The target is the bacterial nucleoid-associated protein CMO66_06940.

Target sequence: MASLNKLMKQAMRAQQQAEEVQAQLSERTVESTSGGGAVKVVAKCDGAIQSIKIDPEALNPDDAEMLEDMLLTAVNTAISQGQSIQREEMGKITSGLGLPGMGM

Starting minibinder sequence: SARRLMRRIRSTLRDAIRTGDVERFQRLQRELMAEVERRVEALENGEEVEDGDEDENFTEEELASLLIFLVASQLRFIRAYPRFVRAHQ

Backbone model:
């Protein structure tokens, strides 16, 4: 009886903490580059792309596929890094409940 | 039975996440968490929750399992729809 009520209170705190952490993650950014720095992408840890910068010397109209590949690489990397940070921070909340894999 | 009801609850919440029905998920999550809270309080006070159906009495173990599921579902929802959660901050 006391352990169930304790678990209920811990669960309510975990839900509140998760919302607060996710709000903070939407302000946190990651940066990735591709093409030796020709493409730079900044993403928020909530998955939104904040900026894309392309070195003008990478603008070659005869090889759009290379630029497209560099963009895909930088965007996917930035999103993956943000997702890893989100997973790590959310994992701290579930470890406080002693229940592995929760929310995964 | 309580087992059948729990399966239906789990399926419904998973479906709301899968289909992107975020408003439905949030309503159900809030209602279910409040219901669990009421039942936990009743068990602590030695009271029975009147719900009109005798098959809806949950054991301590079932309530703990449901509570764990509700938290896991909320975390999954936050990860799946982060910009929706941000819009309500």
């Amino acid at each position: 009886m006391a352990s169930l009520n304790k678990l209920m209170k811990q669960a309510m705190r975990a839900q509140q903490q998760a919302e607060e952490v996710q709000a903070q993650l939407s302000e946190r950014t990651v940066e990735s580059t591709s093409g030796g720095g020709a493409v730079k992408v900044v993403a928020k840890c909530d998955g939104a792309i904040q900026s894309i910068k392309i070195d003008p010397e990478a603008l070659n109209p005869d090889d759009a596929e290379m630029l497209e590949d560099m963009l895909l690489t930088a965007v996917n990397t930035a999103i993956s890094q943000g997702q890893s940070i989100q997973r790590e921070e959310m994992g701290k909340i579930t470890s406080g409940l002693g229940l592995p894999g929760m929310g995964m | 039975s309580a087992r059948r009801l729990m399966r239906r609850i789990r399926s419904t919440l998973r479906d709301a996440i899968r289909t992107g029905d975020v408003e439905r998920f949030q309503r159900l999550q809030r209602e279910l968490m409040a219901e669990v809270e009421r039942r936990v309080e009743a068990l602590e006070n030695g009271e029975e929750v009147e719900d009109g159906d005798e098959d809806e009495n949950f054991t301590e173990e079932e309530l703990a399992s449901l509570l764990i599921f509700l938290v896991a579902s909320q975390l999954r929802f936050i990860r799946a729809y982060p910009r929706f959660v941000r819009a309500h901050q």

All structures and binding effects described here are inferred by computation, and none has been measured.

## Mutant 1

Ile68Arg/Arg83Glu, made with the starting design as the template, leaves predicted binding essentially unchanged. Both positions lie in the binder's third helix. Ile68 rests against target Leu99; arginine keeps that contact, reaches target Leu7 and hydrogen-bonds to the backbone of target Leu97. Meanwhile, position 83 loses touch with target Ala48, and binder Arg79 loses its hydrogen bond to the backbone of target Gly103. The gains and losses may cancel, and neither change is kept.

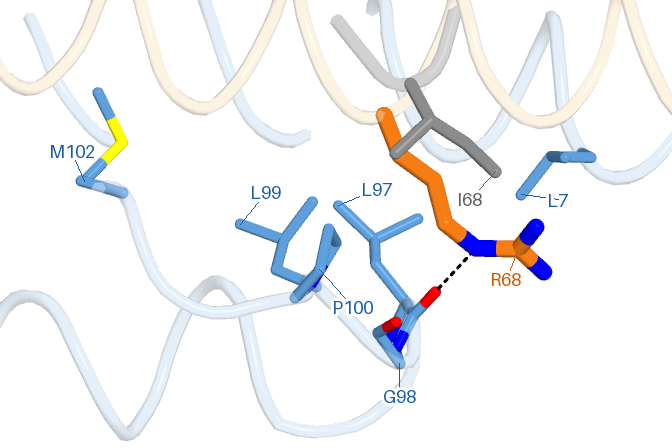
Ile68Arg beside target Leu7, Leu97 and Leu99, with the old side chain in gray, the new one in orange and target residues in blue. Each close-up shows one of several predicted models, with close polar atoms joined by dashes; the text goes by what most predictions agree on, which may be fewer bonds.

## Mutant 2

Met33Tyr, in the binder's second helix, ranks about level with the template. Methionine lies against target Met8, whereas tyrosine reaches further along the same helix to Ala11, Met12 and Gln15. Binder Glu37 also lets go of target Met8, and binder Arg79 loses its hydrogen bond. There seems to be room for an aromatic ring but no net benefit, so Met33 stays.

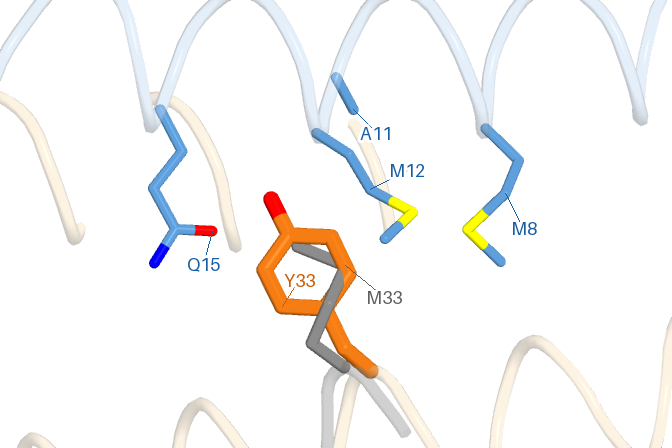
Met33Tyr with target Met8, Ala11, Met12 and Gln15.

## Mutant 3

With Leu63Phe/Leu75Phe, both in the third helix, predicted binding is much weaker. In the template, Leu63 sits against target Leu4, and Leu75 only grazes a group of target residues including Ala18, Met90 and Thr94. The mutant cannot be placed reliably on the target, so its contacts are unknown. Both changes preserve hydrophobicity, which suggests a problem of size or shape at one or both sites. The pair is dropped.

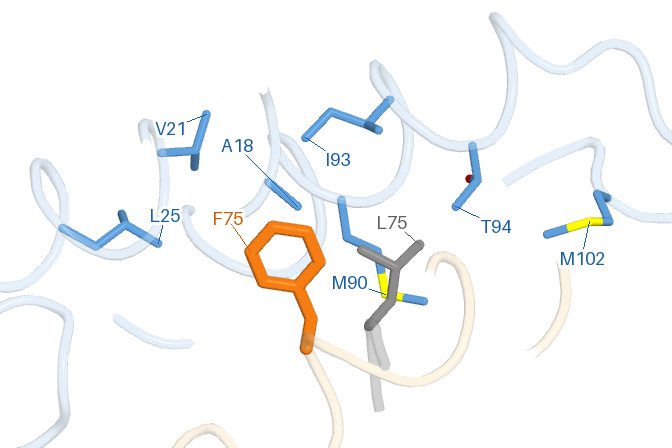
Leu75Phe among target Ala18, Val21, Met90, Ile93 and Thr94.

## Mutant 4

Leu63Lys/Ala72Glu/Gln74Met is predicted to weaken binding sharply. Along the template's third helix, Leu63 contacts target Leu4, Ala72 contacts target Met102, and Gln74 brushes target Gln15 and Glu19. No dependable model of the mutant complex emerges. Two of the changes put charges against nonpolar side chains, where shedding water is costly. That is a plausible cause, though no single change can be blamed, and none is retained.

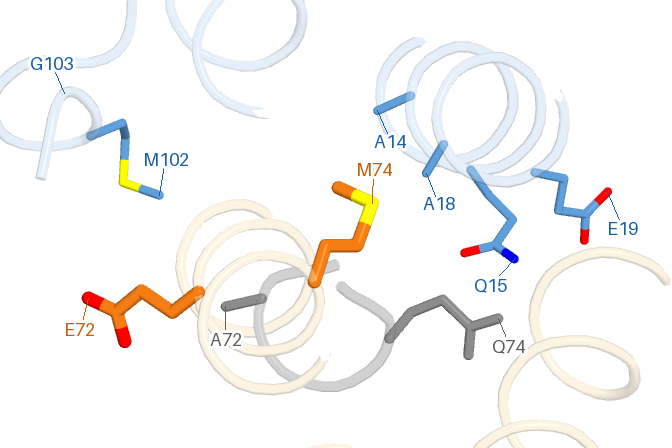
Ala72Glu and Gln74Met near target Gln15, Glu19 and Met102.

## Mutant 5

After Arg79Glu, predicted binding is about the same. This third-helix arginine hydrogen-bonds to the backbone of target Gly103 but also sits near the positive charge of target Arg87. Glutamate gives up the hydrogen bond and only skims target Gln86 and Arg87. Relief from repulsion may offset the lost bond. The template keeps arginine.

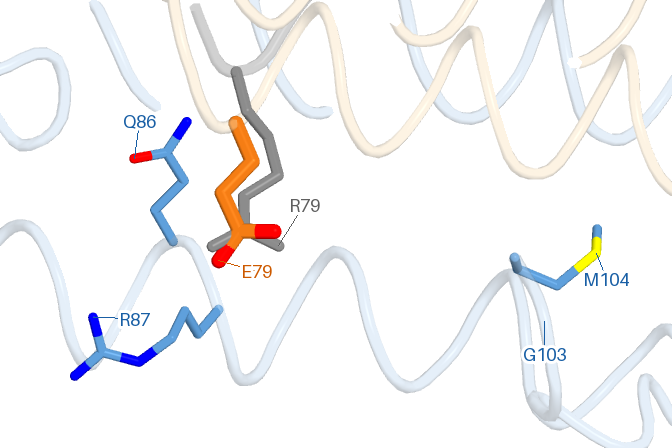
Arg79Glu with target Gln86, Arg87, Gly103 and Met104.

## Mutant 6

Met33Gly/Glu60Asp/Gln74Phe ranks lower than the template. Before the changes, Met33 contacts target Met8, Glu60 in the third helix contacts target Leu4, and Gln74 lies at the fringe of target Gln15 and Glu19. The mutant's placement is uncertain. Glycine removes a packing side chain and tends to destabilize helices, while aspartate has less reach than glutamate. Either could contribute, as could the new ring, and all three are discarded.

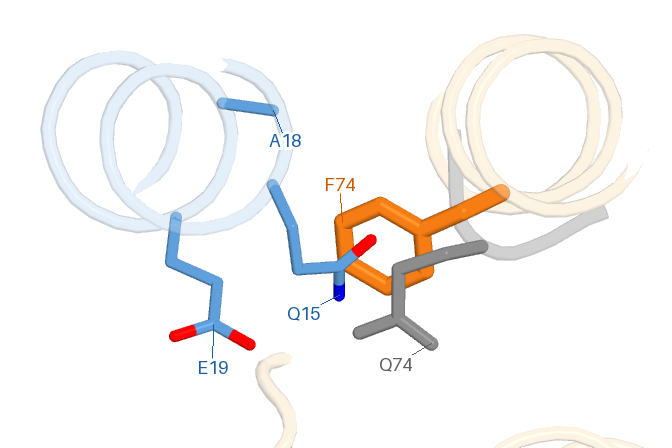
Gln74Phe next to target Gln15, Ala18 and Glu19.

## Mutant 7

With Glu37Gln, in the second helix, computed binding goes up. Glutamate contacts target Met8, and glutamine contacts both Met8 and Met12. Elsewhere, binder Arg30 forms a salt bridge with target Glu19, while binder Met33 and Val71 pick up target Ala11 and Ala14, respectively. Binder Arg79 loses both its hydrogen bond and its close approach to target Arg87. A neutral amide may suit the methionines in this template, but the benefit could also come from the wider adjustment of the interface. This mutant becomes the template.

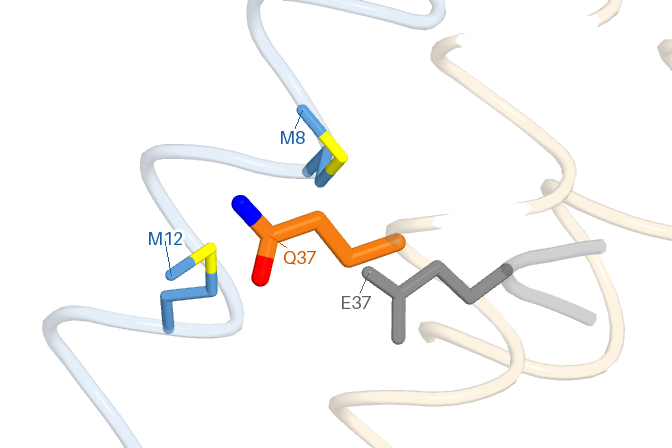
Glu37Gln beside target Met8 and Met12.

## Mutant 8

Ala64Leu, in the third helix, reduces predicted binding. Alanine makes only glancing contact with target Leu4 and Leu7, whereas leucine presses against target Leu4 and Pro100. Binder Val36 gains target Met8, but binder Val71 loses target Ala14. The larger side chain may nudge the helices out of their preferred fit, so that added local contact brings no overall gain. Ala64 is retained.

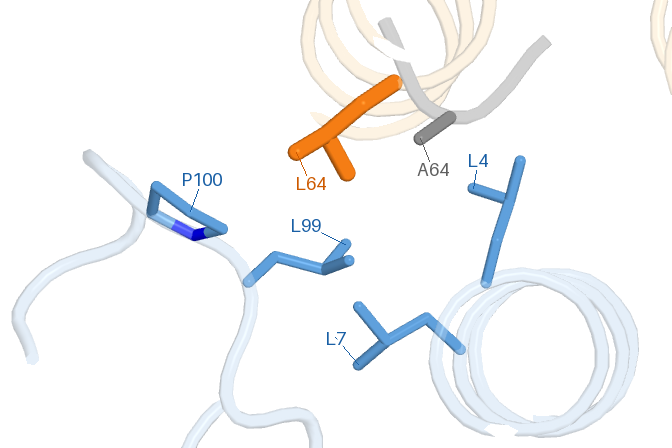
Ala64Leu with target Leu4, Leu7, Leu99 and Pro100.

## Mutant 9

Phe77Asn/Tyr81Val ranks far lower. The two aromatic residues sit a turn apart on the third helix, where both contact target Gln22 and Tyr81 also meets target Asp46. Without them, the binder has no well-defined position on the target. The smaller replacements probably remove useful packing surface, and neither is a strong helix former. Their separate effects are unknown, and the template keeps both rings.

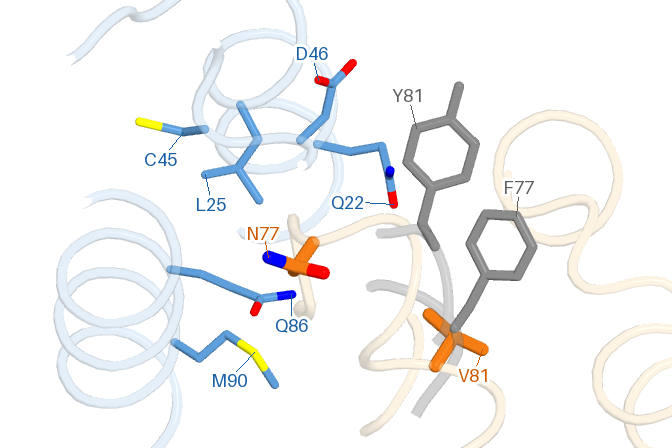
Phe77Asn and Tyr81Val, laid onto the template's pose, near target Gln22, Leu25 and Asp46.

## Mutant 10

With Glu60Met, computed binding goes down steeply. Near the start of the third helix, Glu60 lies against target Leu4 and hydrogen-bonds to the backbone of target Met1. Methionine could offer nonpolar contact but is a poor substitute for a carboxylate as a hydrogen-bond acceptor. The mutant complex is too uncertain to inspect, but this lone change suggests that glutamate helps anchor the target's N-terminus. Glu60 stays.

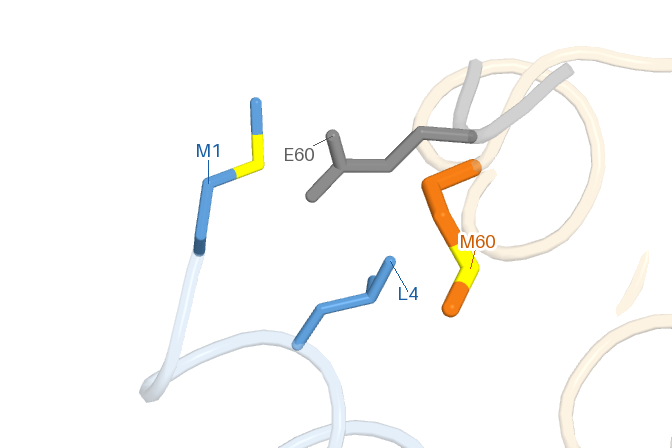
Glu60Met next to target Met1 and Leu4.

## Mutant 11

Gln74Phe/Arg79Lys/Arg86Phe, all in the third helix, has little net effect on predicted binding. Phe74 extends glutamine's contact with target Ala18 to Gln15 and Glu19, and Phe86 reaches target Glu19 where arginine had no lasting partner. Lys79 gives up target Met90 and merely grazes Gln86 and Met104. Other contacts appear, including a backbone hydrogen bond from binder Pro82 to target Gln22, but binder Arg30 loses its salt bridge and binder Leu75 loses target Met90. One set of contacts seems to replace another, and the template stands.

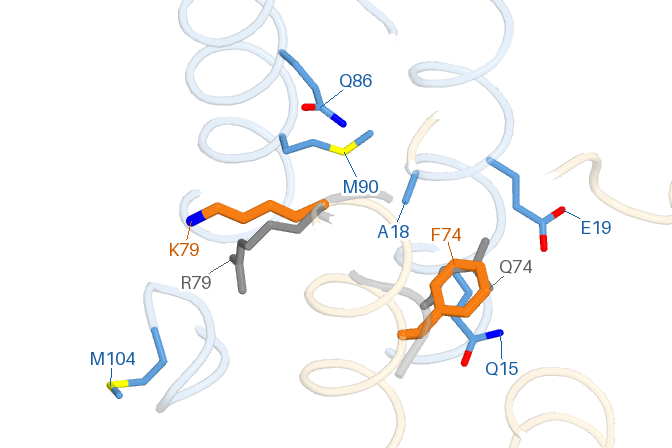
Gln74Phe and Arg79Lys with target Gln15, Ala18, Glu19, Gln86 and Met90.

## Mutant 12

For Leu63Glu/Phe77Tyr, predicted binding is greatly reduced. The template's Leu63 contacts target Leu4 and its Phe77 contacts target Gln22; the mutant yields no trustworthy arrangement. Tyrosine preserves the ring, so the charge beside target Leu4 is the likelier cause. Phenylalanine, lysine and glutamate at binder position 63 have now each accompanied a large drop. This suggests a need for leucine's shape and hydrophobicity, although other changes were always present. The pair is rejected.

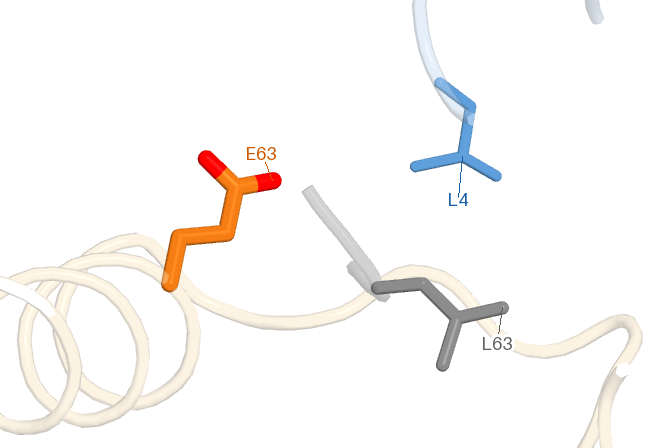
Leu63Glu, laid onto the template's pose, beside target Leu4.

## Mutant 13

Arg3Glu/Glu48Pro leaves computed binding about where it was. Position 3 is in the binder's first helix and position 48 is in a loop. Neither engages the target consistently before or after the change, which fits the neutral outcome. Neither change is carried forward.

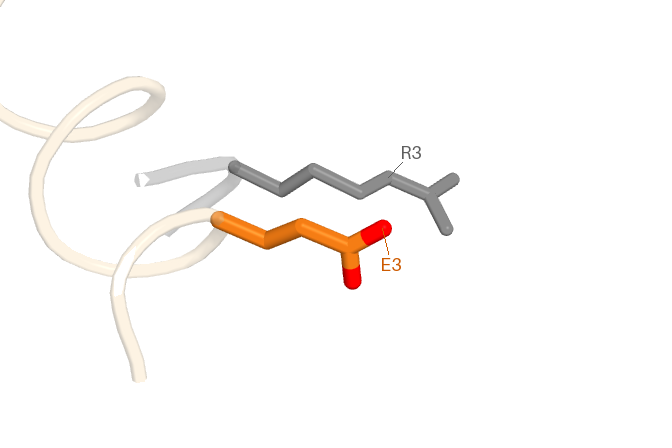
Arg3Glu, with no target residue near enough to be drawn.

## Mutant 14

Arg79Glu, now made on the template carrying Gln37, is predicted to strengthen binding. Both side chains lie against target Met90. Further away, binder Glu60 gains packing against target Met1, and binder Gln89 gains a hydrogen bond to the backbone of target Ile49. Unlike in mutant 5, the arginine has no hydrogen bond to target Gly103 to forfeit, which may be why the same change fares differently. The local contacts alone do not explain the gain. Glu79 joins the template.

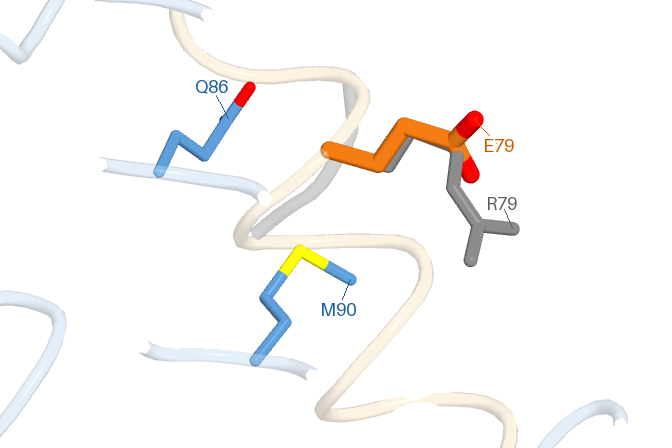
Arg79Glu near target Gln86 and Met90.

## Mutant 15

Arg14Glu/Asp53Gly/Pro82Ser ranks roughly even with the template. Positions 14, in the first helix, and 53, in a loop, make no persistent contact with the target in either form. Late in the third helix, serine trades proline's packing against target Asp46 for a hydrogen bond to target Gln86. Binder Arg86 gains target Gly47, while binder Glu60 loses its packing against target Met1. The exchange appears balanced, and the changes are not adopted.

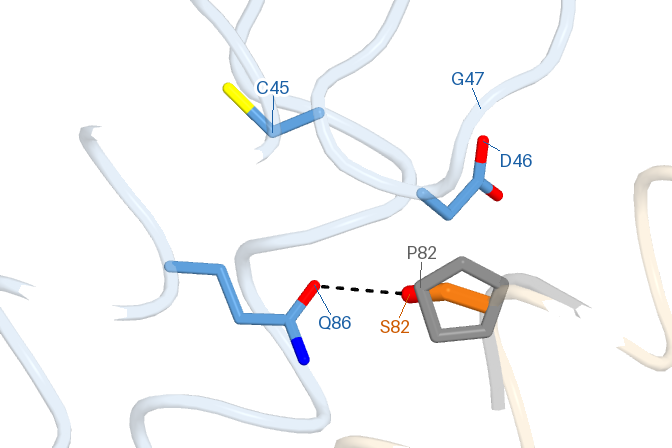
Pro82Ser with target Cys45, Asp46, Gly47 and Gln86.

## Mutant 16

With Gln74Ser/Pro82Ser/Phe84Tyr, all in the third helix, predicted binding is improved. Where proline rested against target Asp46, Ser82 hydrogen-bonds to that residue's backbone and to target Gln86. Ser74 retains only a trace of glutamine's contact with target Gln15 and Ala18, and position 84 has no regular target partner either way. Binder Gln29 gains a backbone hydrogen bond to target Gln15, while binder Ile78 loses one to target Gln86. Binder Glu60 and Phe77 lose packing against target Met1 and Gln22, respectively.

Serine's hydrogen bonds and the removal of a proline from a helix are plausible benefits. However, Pro82Ser brought no net gain in mutant 15, so it cannot be credited alone. All three changes enter the template.

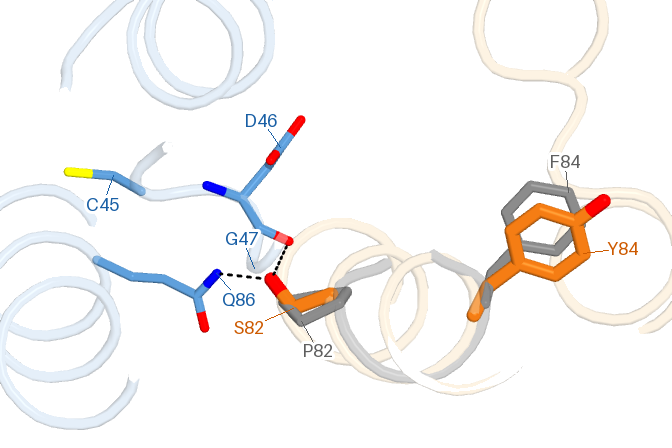
Pro82Ser and Phe84Tyr, shown with target Cys45, Asp46, Gly47 and Gln86.

## Mutant 17

Arg30His/Met33Leu/Gln37Val, along the second helix, leaves predicted binding practically unchanged. Histidine replaces the salt bridge to target Glu19 with a hydrogen bond and lies against target Gln15 and Glu19. Leu33 keeps the contacts with target Ala11, Met12 and Gln15, and Val37 keeps those with target Met8 and Met12. Binder Gln29 and Ile68 add packing against target Gln15 and Leu7, respectively. This face seems to accept different side chains that cover the same surface. The template is kept.

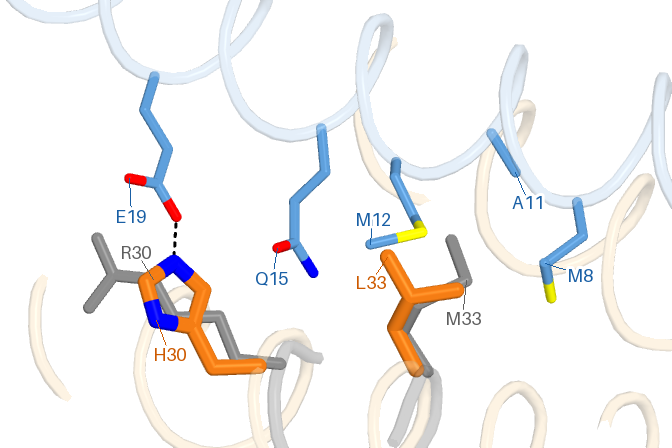
Arg30His and Met33Leu facing target Ala11, Met12, Gln15 and Glu19.

## Mutant 18

Gln37Glu/Arg83Glu ranks higher. Position 37 returns to its starting residue and still contacts target Met8 and Met12, while neither side chain at position 83 holds a target contact. The contacts therefore do not explain the result. Longer-range electrostatics may contribute, but the two changes are not separated here. Together with mutant 7, this argues against a general rule that position 37 must be neutral. Both changes are kept.

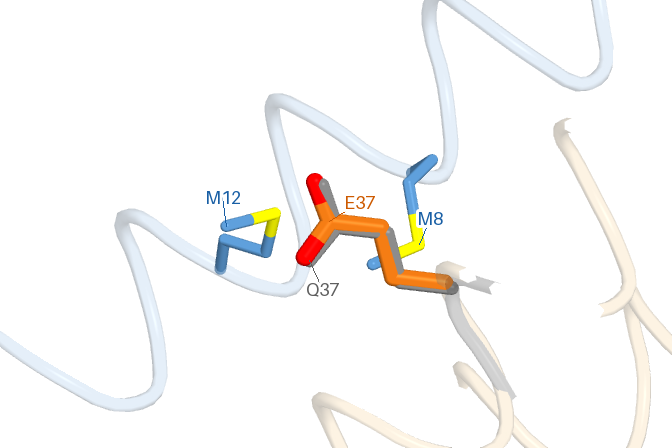
Gln37Glu beside target Met8 and Met12.

## The resulting design

Mutant 18 is the best design overall, with predicted binding far stronger than at the start. It differs from the starting design by Gln74Ser/Arg79Glu/Pro82Ser/Arg83Glu/Phe84Tyr, and its interface is modelled with confidence.

Final sequence: SARRLMRRIRSTLRDAIRTGDVERFQRLQRELMAEVERRVEALENGEEVEDGDEDENFTEEELASLLIFLVASSLRFIEAYSEYVRAHQ

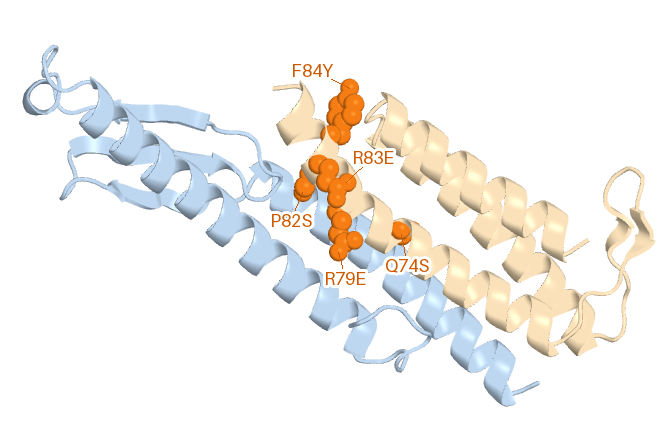
The whole final complex, with the target in pale blue, the binder in pale orange and side chains that differ from the start as orange spheres.

## What the target wants

The predictions favor a nonpolar binder face along the target's N-terminal helix. Binder Met33, Val40, Leu63, Leu67 and Val71 cover target Leu4, Leu7, Met8, Ala11, Met12 and Ala14. The region around target Leu4 looks least forgiving. Single changes there support a hydrogen-bonding glutamate at binder position 60 and a small alanine at 64, while combined changes point to leucine at 63.

Further along, the favored design places hydrophobic Leu75 and Ile78, together with Glu79, against target Met90. It keeps aromatic rings at binder positions 77 and 81, and uses polar Ser82 and Gln89 to hydrogen-bond to the backbone of the target loop spanning Asp46 to Ile49. Binder position 30 can meet target Glu19 with arginine or histidine, and 33 accepts methionine, leucine or tyrosine. Positions 37 and 74 also tolerate varied side chains.

The predictions argue against methionine at binder position 60, added bulk at 64 and removing both rings at 77 and 81. Less directly, they disfavor charge at 63 or 72, phenylalanine at 63 or 75, and glycine at 33. They favor glutamate at 79 and 83 only in some sequence backgrounds, and they do not reliably reward extra contacts that come at the expense of existing ones.